# Designing a minibinder against an XRE family transcriptional regulator from Opitutaceae

Target sequence: MSTAEQIKTRRESLGLDPKKMAVSLAMNEPSYWDLEGHDDELSDVAEFSQAIHLSQLLGVRLLALLEENFDYVKSRRLSFQDLHEMILRKISDGELKKDELSWDIDEFLEAPTIGFEYPILFLKLISPEVGFDWREVVAKYEDSELGWPKLE

Starting binder sequence: SEELIRALEEALEDVLEQIKELIRDLVPALRPGGSRSVFPRFAAAFRTLFDQRKSVKRALRRARQ

This is the structural model for those sequences.
Amino acid sequence: MSTAEQIKTRRESLGLDPKKMAVSLAMNEPSYWDLEGHDDELSDVAEFSQAIHLSQLLGVRLLALLEENFDYVKSRRLSFQDLHEMILRKISDGELKKDELSWDIDEFLEAPTIGFEYPILFLKLISPEVGFDWREVVAKYEDSELGWPKLE
Amino acid sequence: SEELIRALEEALEDVLEQIKELIRDLVPALRPGGSRSVFPRFAAAFRTLFDQRKSVKRALRRARQ
Repeated sequence: MSTAEQIKTRRESLGLDPKKMAVSLAMNEPSYWDLEGHDDELSDVAEFSQAIHLSQLLGVRLLALLEENFDYVKSRRLSFQDLHEMILRKISDGELKKDELSWDIDEFLEAPTIGFEYPILFLKLISPEVGFDWREVVAKYEDSELGWPKLE
Repeated sequence: SEELIRALEEALEDVLEQIKELIRDLVPALRPGGSRSVFPRFAAAFRTLFDQRKSVKRALRRARQ
């Protein structure tokens, strides 16, 4: 089932009004209809904060909405603690040296230019440039209260 | 028209390439110990480019109807 079809089907199964969805996501109704009408709207246009909020309203993982192959996204979620433990294990095993890390993932997620106001497309483009899989970045945010700083 | 659709497709690709170029300019500032003072300028530029891409995508959808 495509991304747009999943959004529509899940909203309908929950009995939620599209106007109510648009209000909850702080977007106008035409923008909400684009989410249910175009498979690339969620990753390419919606702000990262809106995509996270949509996944919470629909009760589904954001990565599950974003992937065409649903089985691919059934891999376990990585929490921040899981990722930290993986890095420590690789250092302990000699597979990764501490001084070879060019980035701390927390520092990456806190950079002002990676704010919630940009589409997930930004994460898809920048994550490889700094040595991260964008899926791990999204999963870390989903699993951690230490995700993106909230705007006040 | 077919000409409008082609022009909008080219504009969409042009904006995407500008985003990629800006990311390459940003990466050194994101390294550990990098200067954070440049971030507001990059943030404004990314906002502009993503808004432009959004506008072009919507115009393209209308043109294809």

Every structure and outcome here comes from a prediction model, and nothing has been measured in an assay.

## Leu16Val/Phe46Pro/Arg58Tyr

By the model's reckoning, this variant is a far weaker binder than the starting design, our first baseline. It has no reliable docked structure. Originally, binder Leu16 grazes target Leu121 and Leu125, Phe46 rests against target Tyr118 and Phe122, and Arg58 bonds with target Ser31, Asp34 and Glu41. Proline probably disrupts the binder's second helix, and tyrosine cannot replace arginine's salt bridges.

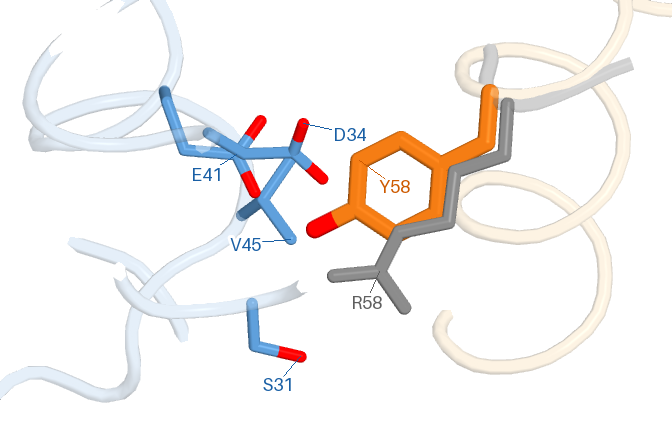
Arg58Tyr overlaid on the baseline pose near target Ser31, Asp34 and Glu41, with the old side chain gray, the new one orange and target residues blue. Throughout, dashed lines are the polar contacts of just the one model drawn; the text goes by what most predictions agree on, which may be fewer bonds.

## Leu26Asp/Arg31Thr/Ala43Asp

These changes are expected to lower affinity sharply, and the model cannot place the binder with confidence. In the baseline, Leu26 brushes target Ile126, Arg31 brushes target Ser102 and Trp103, and Ala43 makes a backbone hydrogen bond to target Tyr118. The aspartates may bring charge into poorly hydrated surroundings, where it is costly.

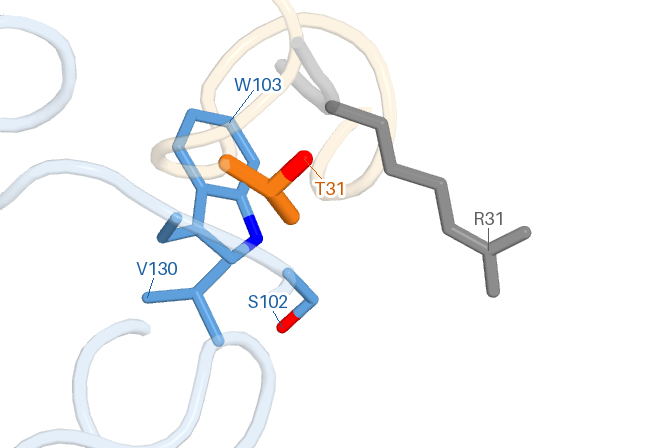
Arg31Thr overlaid on the baseline pose near target Ser102, Trp103 and Val130.

## Lys20Ile/Pro32Ser/Phe39Trp

This variant is predicted to engage the target about as strongly as the baseline, which stays. Ile20 keeps the lysine's contact with target Leu125. Trp39 reaches target Ile114, Tyr118 and Phe122, where Phe39 had no stable partner, and binder Arg24 gains a salt bridge to target Glu129. However, Ser32 gives up proline's contacts with target Ser102 and Trp103, and binder Leu30 also leaves Trp103. Gains and losses may cancel.

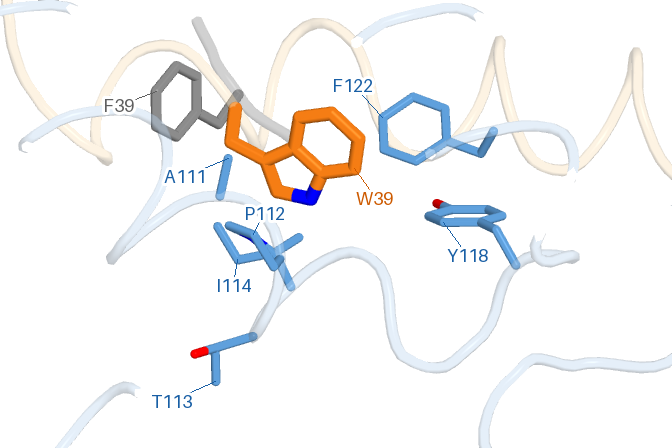
Phe39Trp beside target Ile114, Tyr118 and Phe122.

## Ile23Leu/Phe46Leu/Arg47Gln

With these changes in place, the modelled binder falls far short of the baseline and finds no dependable pose. Baseline Ile23, in the first helix, nestles against target Phe122, Leu125 and Ile126, with Phe46 on Tyr118 and Phe122. Binder Arg47 pairs with target Glu47 and hydrogen-bonds to the Glu117 backbone. Both leucines preserve hydrophobicity but alter shape, while glutamine removes a charge. Their separate effects are unknown.

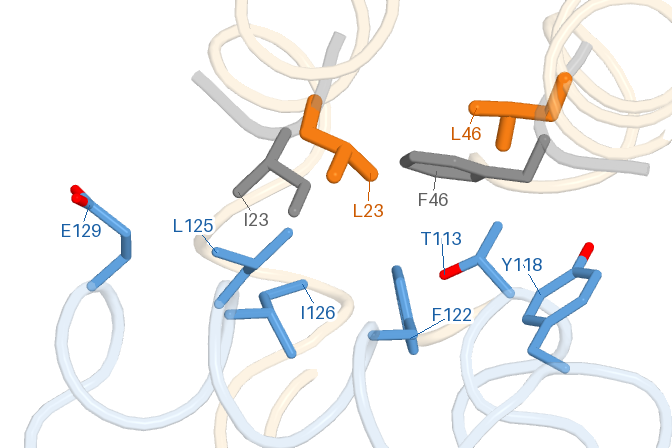
Ile23Leu and Phe46Leu overlaid on the baseline pose near target Tyr118, Phe122, Leu125 and Ile126.

## Phe50Lys/Arg61Met

Against the target, this variant is predicted to perform worse than the baseline. Binder Phe50 sits among target Tyr118, Pro119, Leu121 and Phe122. Lys50 keeps only Pro119 and turns to target Val45, hydrogen-bonding to its backbone. Met61 still touches target His38 but loses arginine's salt bridges to Asp34, Asp40 and Glu41. The binder shifts, and its new contacts apparently cannot repay the lost aromatic packing and charge pairing.

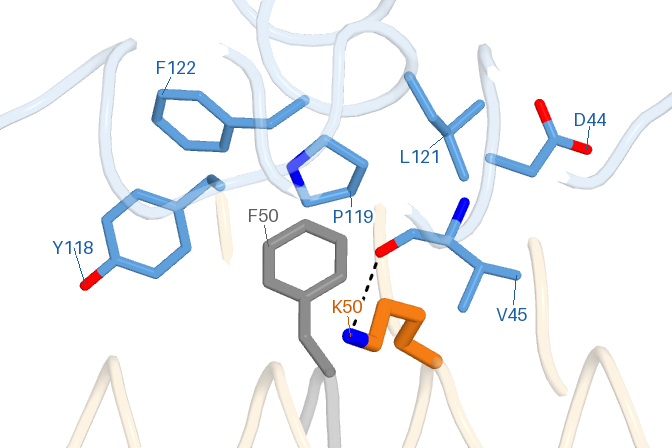
Phe50Lys among target Val45, Tyr118, Pro119, Leu121 and Phe122.

## Phe39Asn/Phe42Val

The predicted binding outcome, relative to the baseline, is a loss. Binder Phe39 has no lasting target contact, Phe42 only skims target Tyr118, and neither replacement holds on to the target. The contacts explain little here, though the rings might support the binder's own fold.

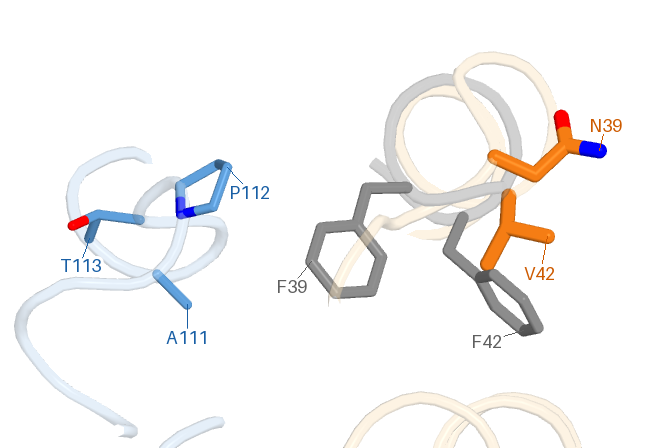
Phe39Asn and Phe42Val near target Ala111, Pro112 and Thr113.

## Lys20Tyr/Arg36Asn

The model rates this variant a much weaker binder than the baseline and gives it no trustworthy pose. Baseline Lys20 lies against target Leu125, and Arg36 forms a salt bridge with target Glu107. Asparagine is too short and uncharged to reproduce that bridge, while a rigid tyrosine may fit poorly where lysine could bend.

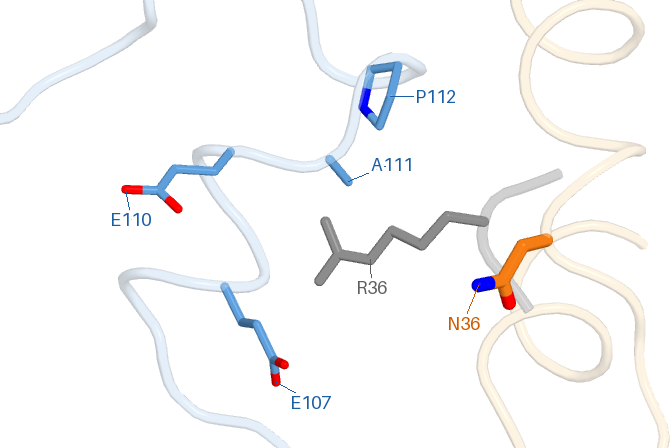
Arg36Asn overlaid on the baseline pose near target Glu107 and Glu110.

## Arg36Tyr/Phe39Met/Phe50Ile

These changes are expected to reduce affinity greatly, leaving the binder's placement uncertain. Tyr36 cannot form a salt bridge with target Glu107, and Met39 replaces a ring with no settled target partner. Ile50 remains hydrophobic but probably covers target Tyr118, Pro119, Leu121 and Phe122 less well than a broad phenylalanine.

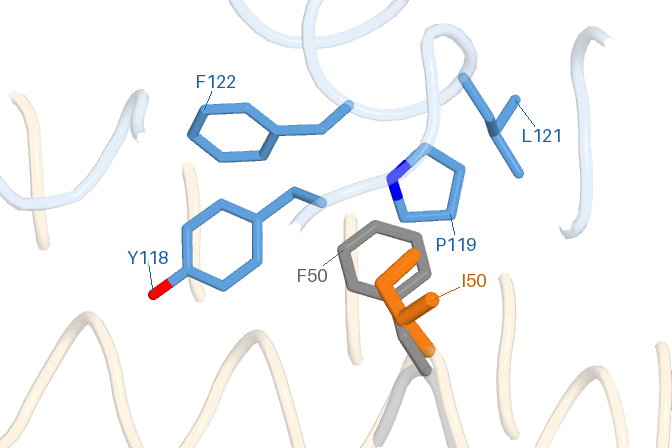
Phe50Ile overlaid on the baseline pose near target Tyr118, Pro119, Leu121 and Phe122.

## Arg36Tyr/Phe39Leu

This variant is predicted to engage the target less strongly than the baseline. The binder shifts, with Tyr36 trading the salt bridge to target Glu107 for packing against Ile87 and Leu101. Leu39 finds no stable partner, and binder Leu30 loses target Trp103. The milder penalty than in the previous variant may reflect keeping Phe50, although position 39 differs too.

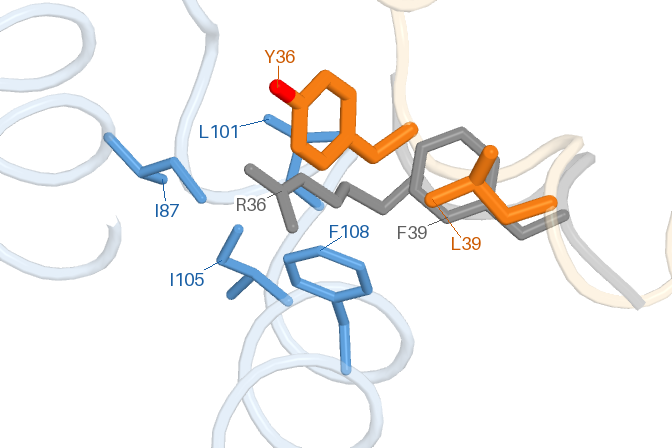
Arg36Tyr and Phe39Leu near target Ile87, Leu101, Ile105 and Phe108, with the old binder overlaid on the new pose.

## Ile19Leu/Arg36Glu/Phe46Ala

With these changes, the binder is predicted to underperform the baseline badly, and no convincing complex emerges. Baseline Ile19 only grazes target Leu125. Glu36 puts a negative charge where arginine paired with target Glu107, and Ala46 probably leaves a gap against target Tyr118 and Phe122.

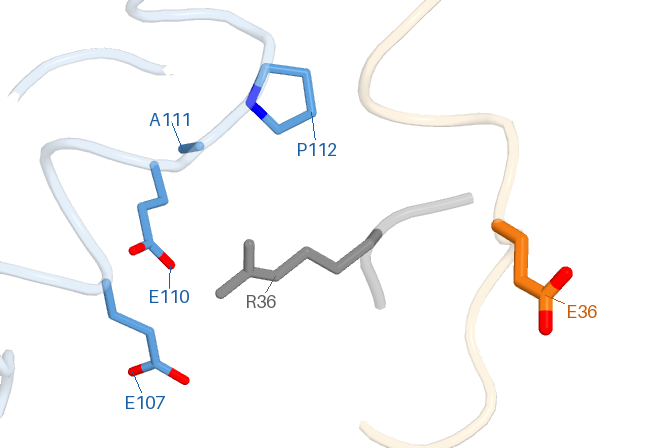
Arg36Glu overlaid on the baseline pose near target Glu107 and Glu110.

## Leu30Met/Ser35Ile

Against the target, this variant performs better in the model and becomes the baseline. Met30 preserves leucine's contact with target Trp103. At the start of the second helix, Ile35 reaches target Ala111 and Ile114, where serine had no lasting contact. Binder Phe39 and Arg47 also settle against target Tyr118. Broader hydrophobic coverage is a plausible explanation, though neither change is tested alone.

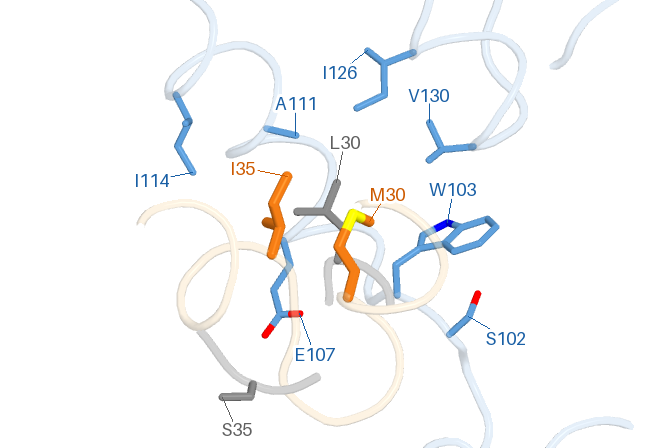
Leu30Met and Ser35Ile near target Trp103, Ala111 and Ile114.

## Phe46Tyr/Phe50Ala/Arg58Asn

Compared with the new baseline, the predicted outcome is a large loss, without a credible pose. Tyr46 adds a hydroxyl where phenylalanine meets target Tyr118 and Phe122, and Ala50 removes the neighbouring ring. Asn58 cannot sustain the salt bridges to target Asp34 and Glu41. Both the hydrophobic and the charged parts of the interface probably suffer.

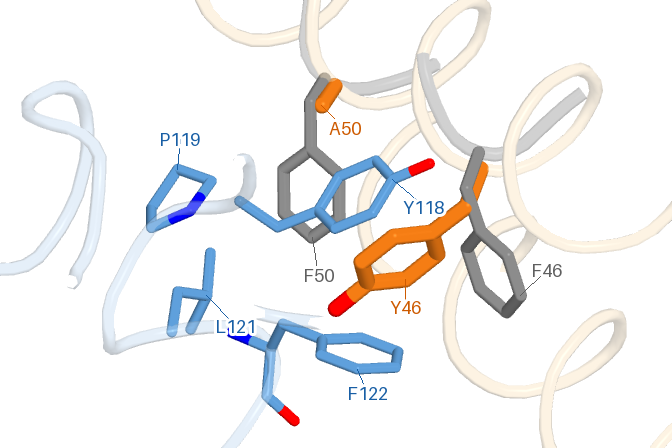
Phe46Tyr and Phe50Ala overlaid on the baseline pose near target Tyr118, Pro119, Leu121 and Phe122.

## Ile23Val/Arg36Asp

By the model's reckoning, this variant binds more weakly than the baseline. The smaller Val23 keeps target Leu125 and Ile126 but no longer reaches Phe122. Binder Arg36 now pairs with target Glu110, and Asp36 abandons that contact, perhaps through repulsion. Binder Ile35 also slips off target Ala111, while Val27 picks up Glu129.

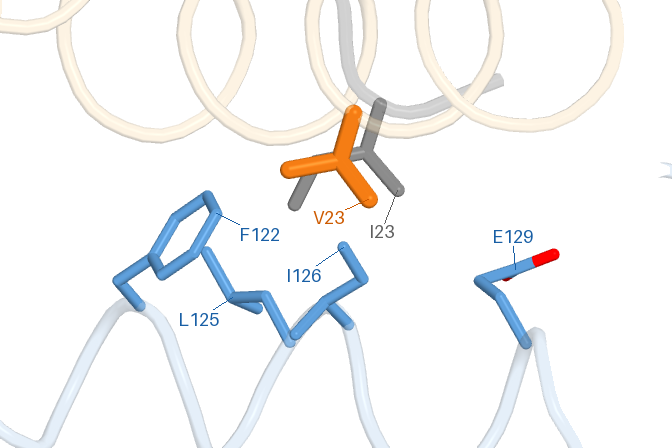
Ile23Val beside target Phe122, Leu125 and Ile126.

## Arg53Lys/Arg61Glu

These changes are expected to cut affinity steeply. Lys53 retains arginine's salt bridge to target Asp44 and its contact with Leu121. Glu61 still touches target His38 but loses the bridges to Asp40 and Glu41. Binder Arg47 and Lys57 also lose bonds to target Glu117 and Asp44, respectively. Charge reversal beside an acidic cluster is the likelier cause, though it is not isolated.

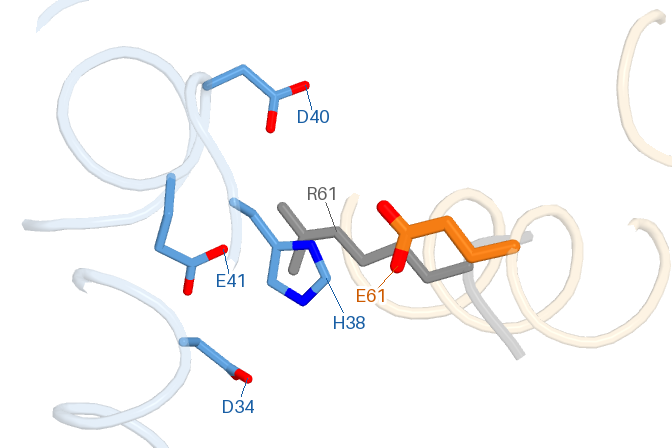
Arg61Glu beside target Asp34, His38, Asp40 and Glu41.

## Ile23Trp/Arg61Thr

This variant is predicted to engage the target far less strongly than the baseline, and its docking is unreliable. Tryptophan may be too bulky for isoleucine's place against target Phe122, Leu125 and Ile126. Threonine lacks the reach and charge that let Arg61 pair with target Asp40 and Glu41.

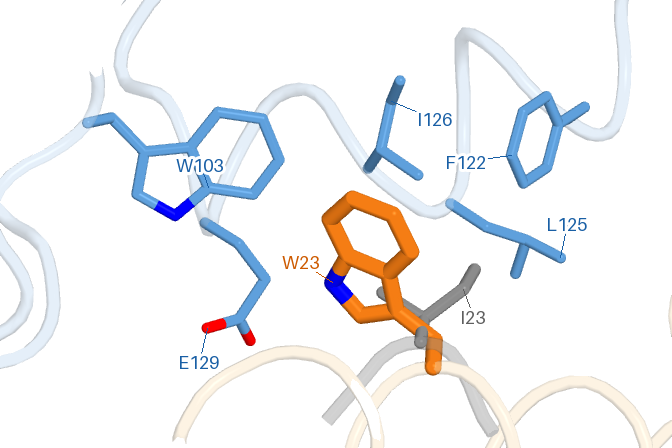
Ile23Trp near target Trp103, Phe122, Leu125 and Ile126.

## Leu16Lys/Val27Ser/Phe39Glu

With these changes in place, the modelled binder trails the baseline by a wide margin and has no well-defined pose. Baseline Leu16 brushes target Leu121 and Leu125, Val27 meets Val130, and Phe39 now rests on Ile114 and Tyr118. Each replacement offers a polar or charged group to a largely nonpolar surface, probably making burial less favorable.

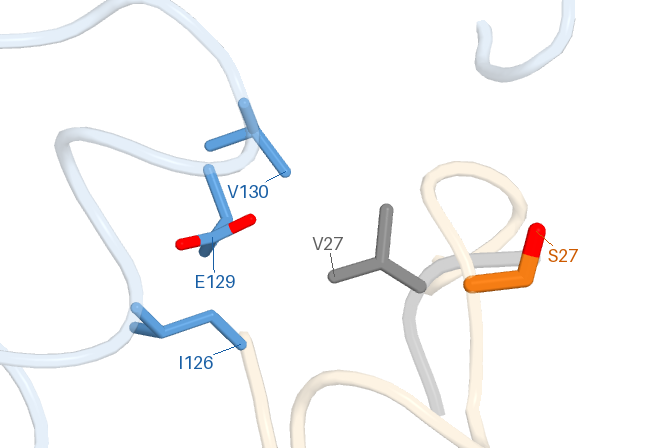
Val27Ser overlaid on the baseline pose near target Ile126, Glu129 and Val130.

## Pro32Glu/Phe46Leu/Thr48Ala

Against the target, this variant is predicted to outperform the baseline, and it takes over that role. Binder positions 32 and 48 have no stable target contacts before or after, and Leu46 keeps the ring's partners, target Tyr118 and Phe122. Elsewhere, binder Val27 gains target Ile126, Ile35 gains Trp103 and Phe39 gains Phe122.

The binder may be seating more closely, or alanine may favor its helix, but no single change can be credited. Phe46Leu also appeared in a poorly rated variant with Ile23Leu/Arg47Gln, so a group's outcome need not apply to each member.

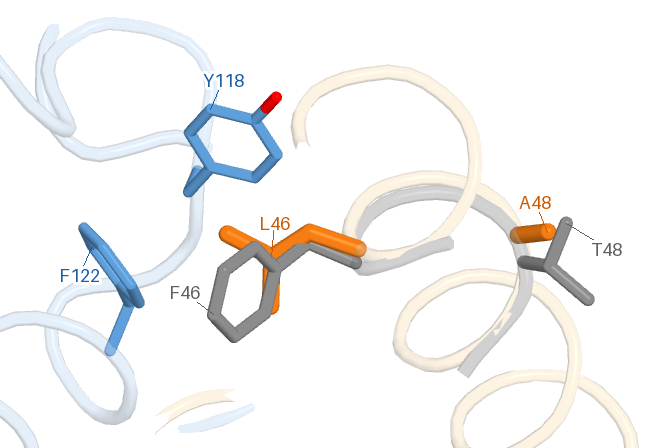
Phe46Leu and Thr48Ala, with target Tyr118 and Phe122.

## Arg47His/Lys57Ile

The predicted binding outcome is a gain over the baseline, and both changes are carried forward. Binder Arg47 hydrogen-bonds to the backbone of target Glu117 and leans on Tyr118. His47 hydrogen-bonds to Glu117 and lies against both residues. Ile57 keeps target Val45 while giving up lysine's salt bridges to Asp40 and Asp44. Exposed salt bridges can be worth little, and closer packing may outweigh them here.

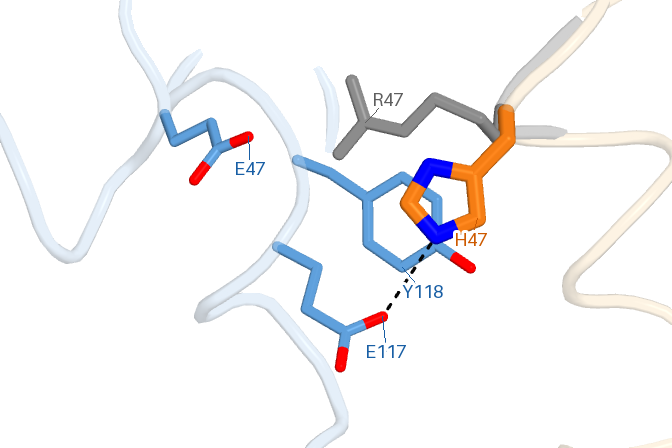
Arg47His near target Glu47, Glu117 and Tyr118.

## Arg36Glu/Phe39Ser

The model judges this variant a far weaker binder than the baseline and cannot settle on a pose. Baseline Arg36 hydrogen-bonds to the backbone of target Glu110, and Phe39 covers target Ile114, Tyr118 and Phe122. Glutamate cannot donate that bond and may be repelled, while serine probably leaves the hydrophobic patch uncovered.

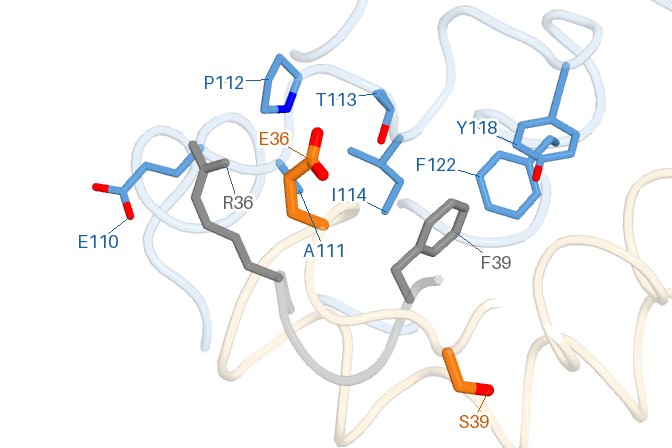
Arg36Glu and Phe39Ser overlaid on the baseline pose near target Glu110, Ile114, Tyr118 and Phe122.

## The final design

The best design is the Arg47His/Lys57Ile variant, which also carries Leu30Met/Ser35Ile and Pro32Glu/Phe46Leu/Thr48Ala. It is predicted to bind far better than the starting design, with a confidently modelled interface.

Final binder sequence: SEELIRALEEALEDVLEQIKELIRDLVPAMREGGIRSVFPRFAAALHALFDQRKSVIRALRRARQ

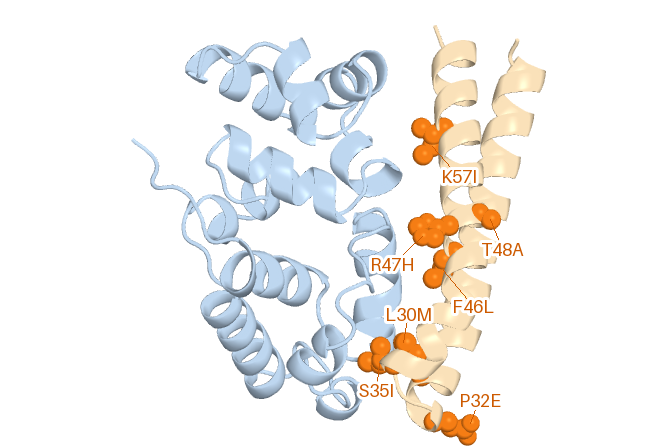
The whole final complex, with the target pale blue, the binder pale orange and side chains that differ from the start as orange spheres.

## What this target wants from a binder

The predictions favor well-fitted hydrophobic side chains across target Tyr118, Phe122, Leu125 and Ile126. Binder Ile23, Val27, Phe39, Leu46 and Phe50 supply them, with a large ring preferred at 39 and 50, and leucine or phenylalanine accommodated at 46. Met30 and Ile35 extend this surface over target Trp103, Phe108 and Ala111.

Around it, the predictions favor positive charge at binder 53, 58 and 61, facing target Asp34, Asp40, Glu41 and Asp44, and arginine at 36 near target Glu107 and Glu110. Histidine at 47 and isoleucine at 57 work well together in the model, so some salt bridges appear dispensable.

Because the changes always come in groups, individual preferences remain inferences. On that basis, the predictions argue against acidic residues at binder 36 and 61, small or polar residues at 39 and 50, reshaping Ile23, proline within the second helix, and charges buried against the target's hydrophobic face.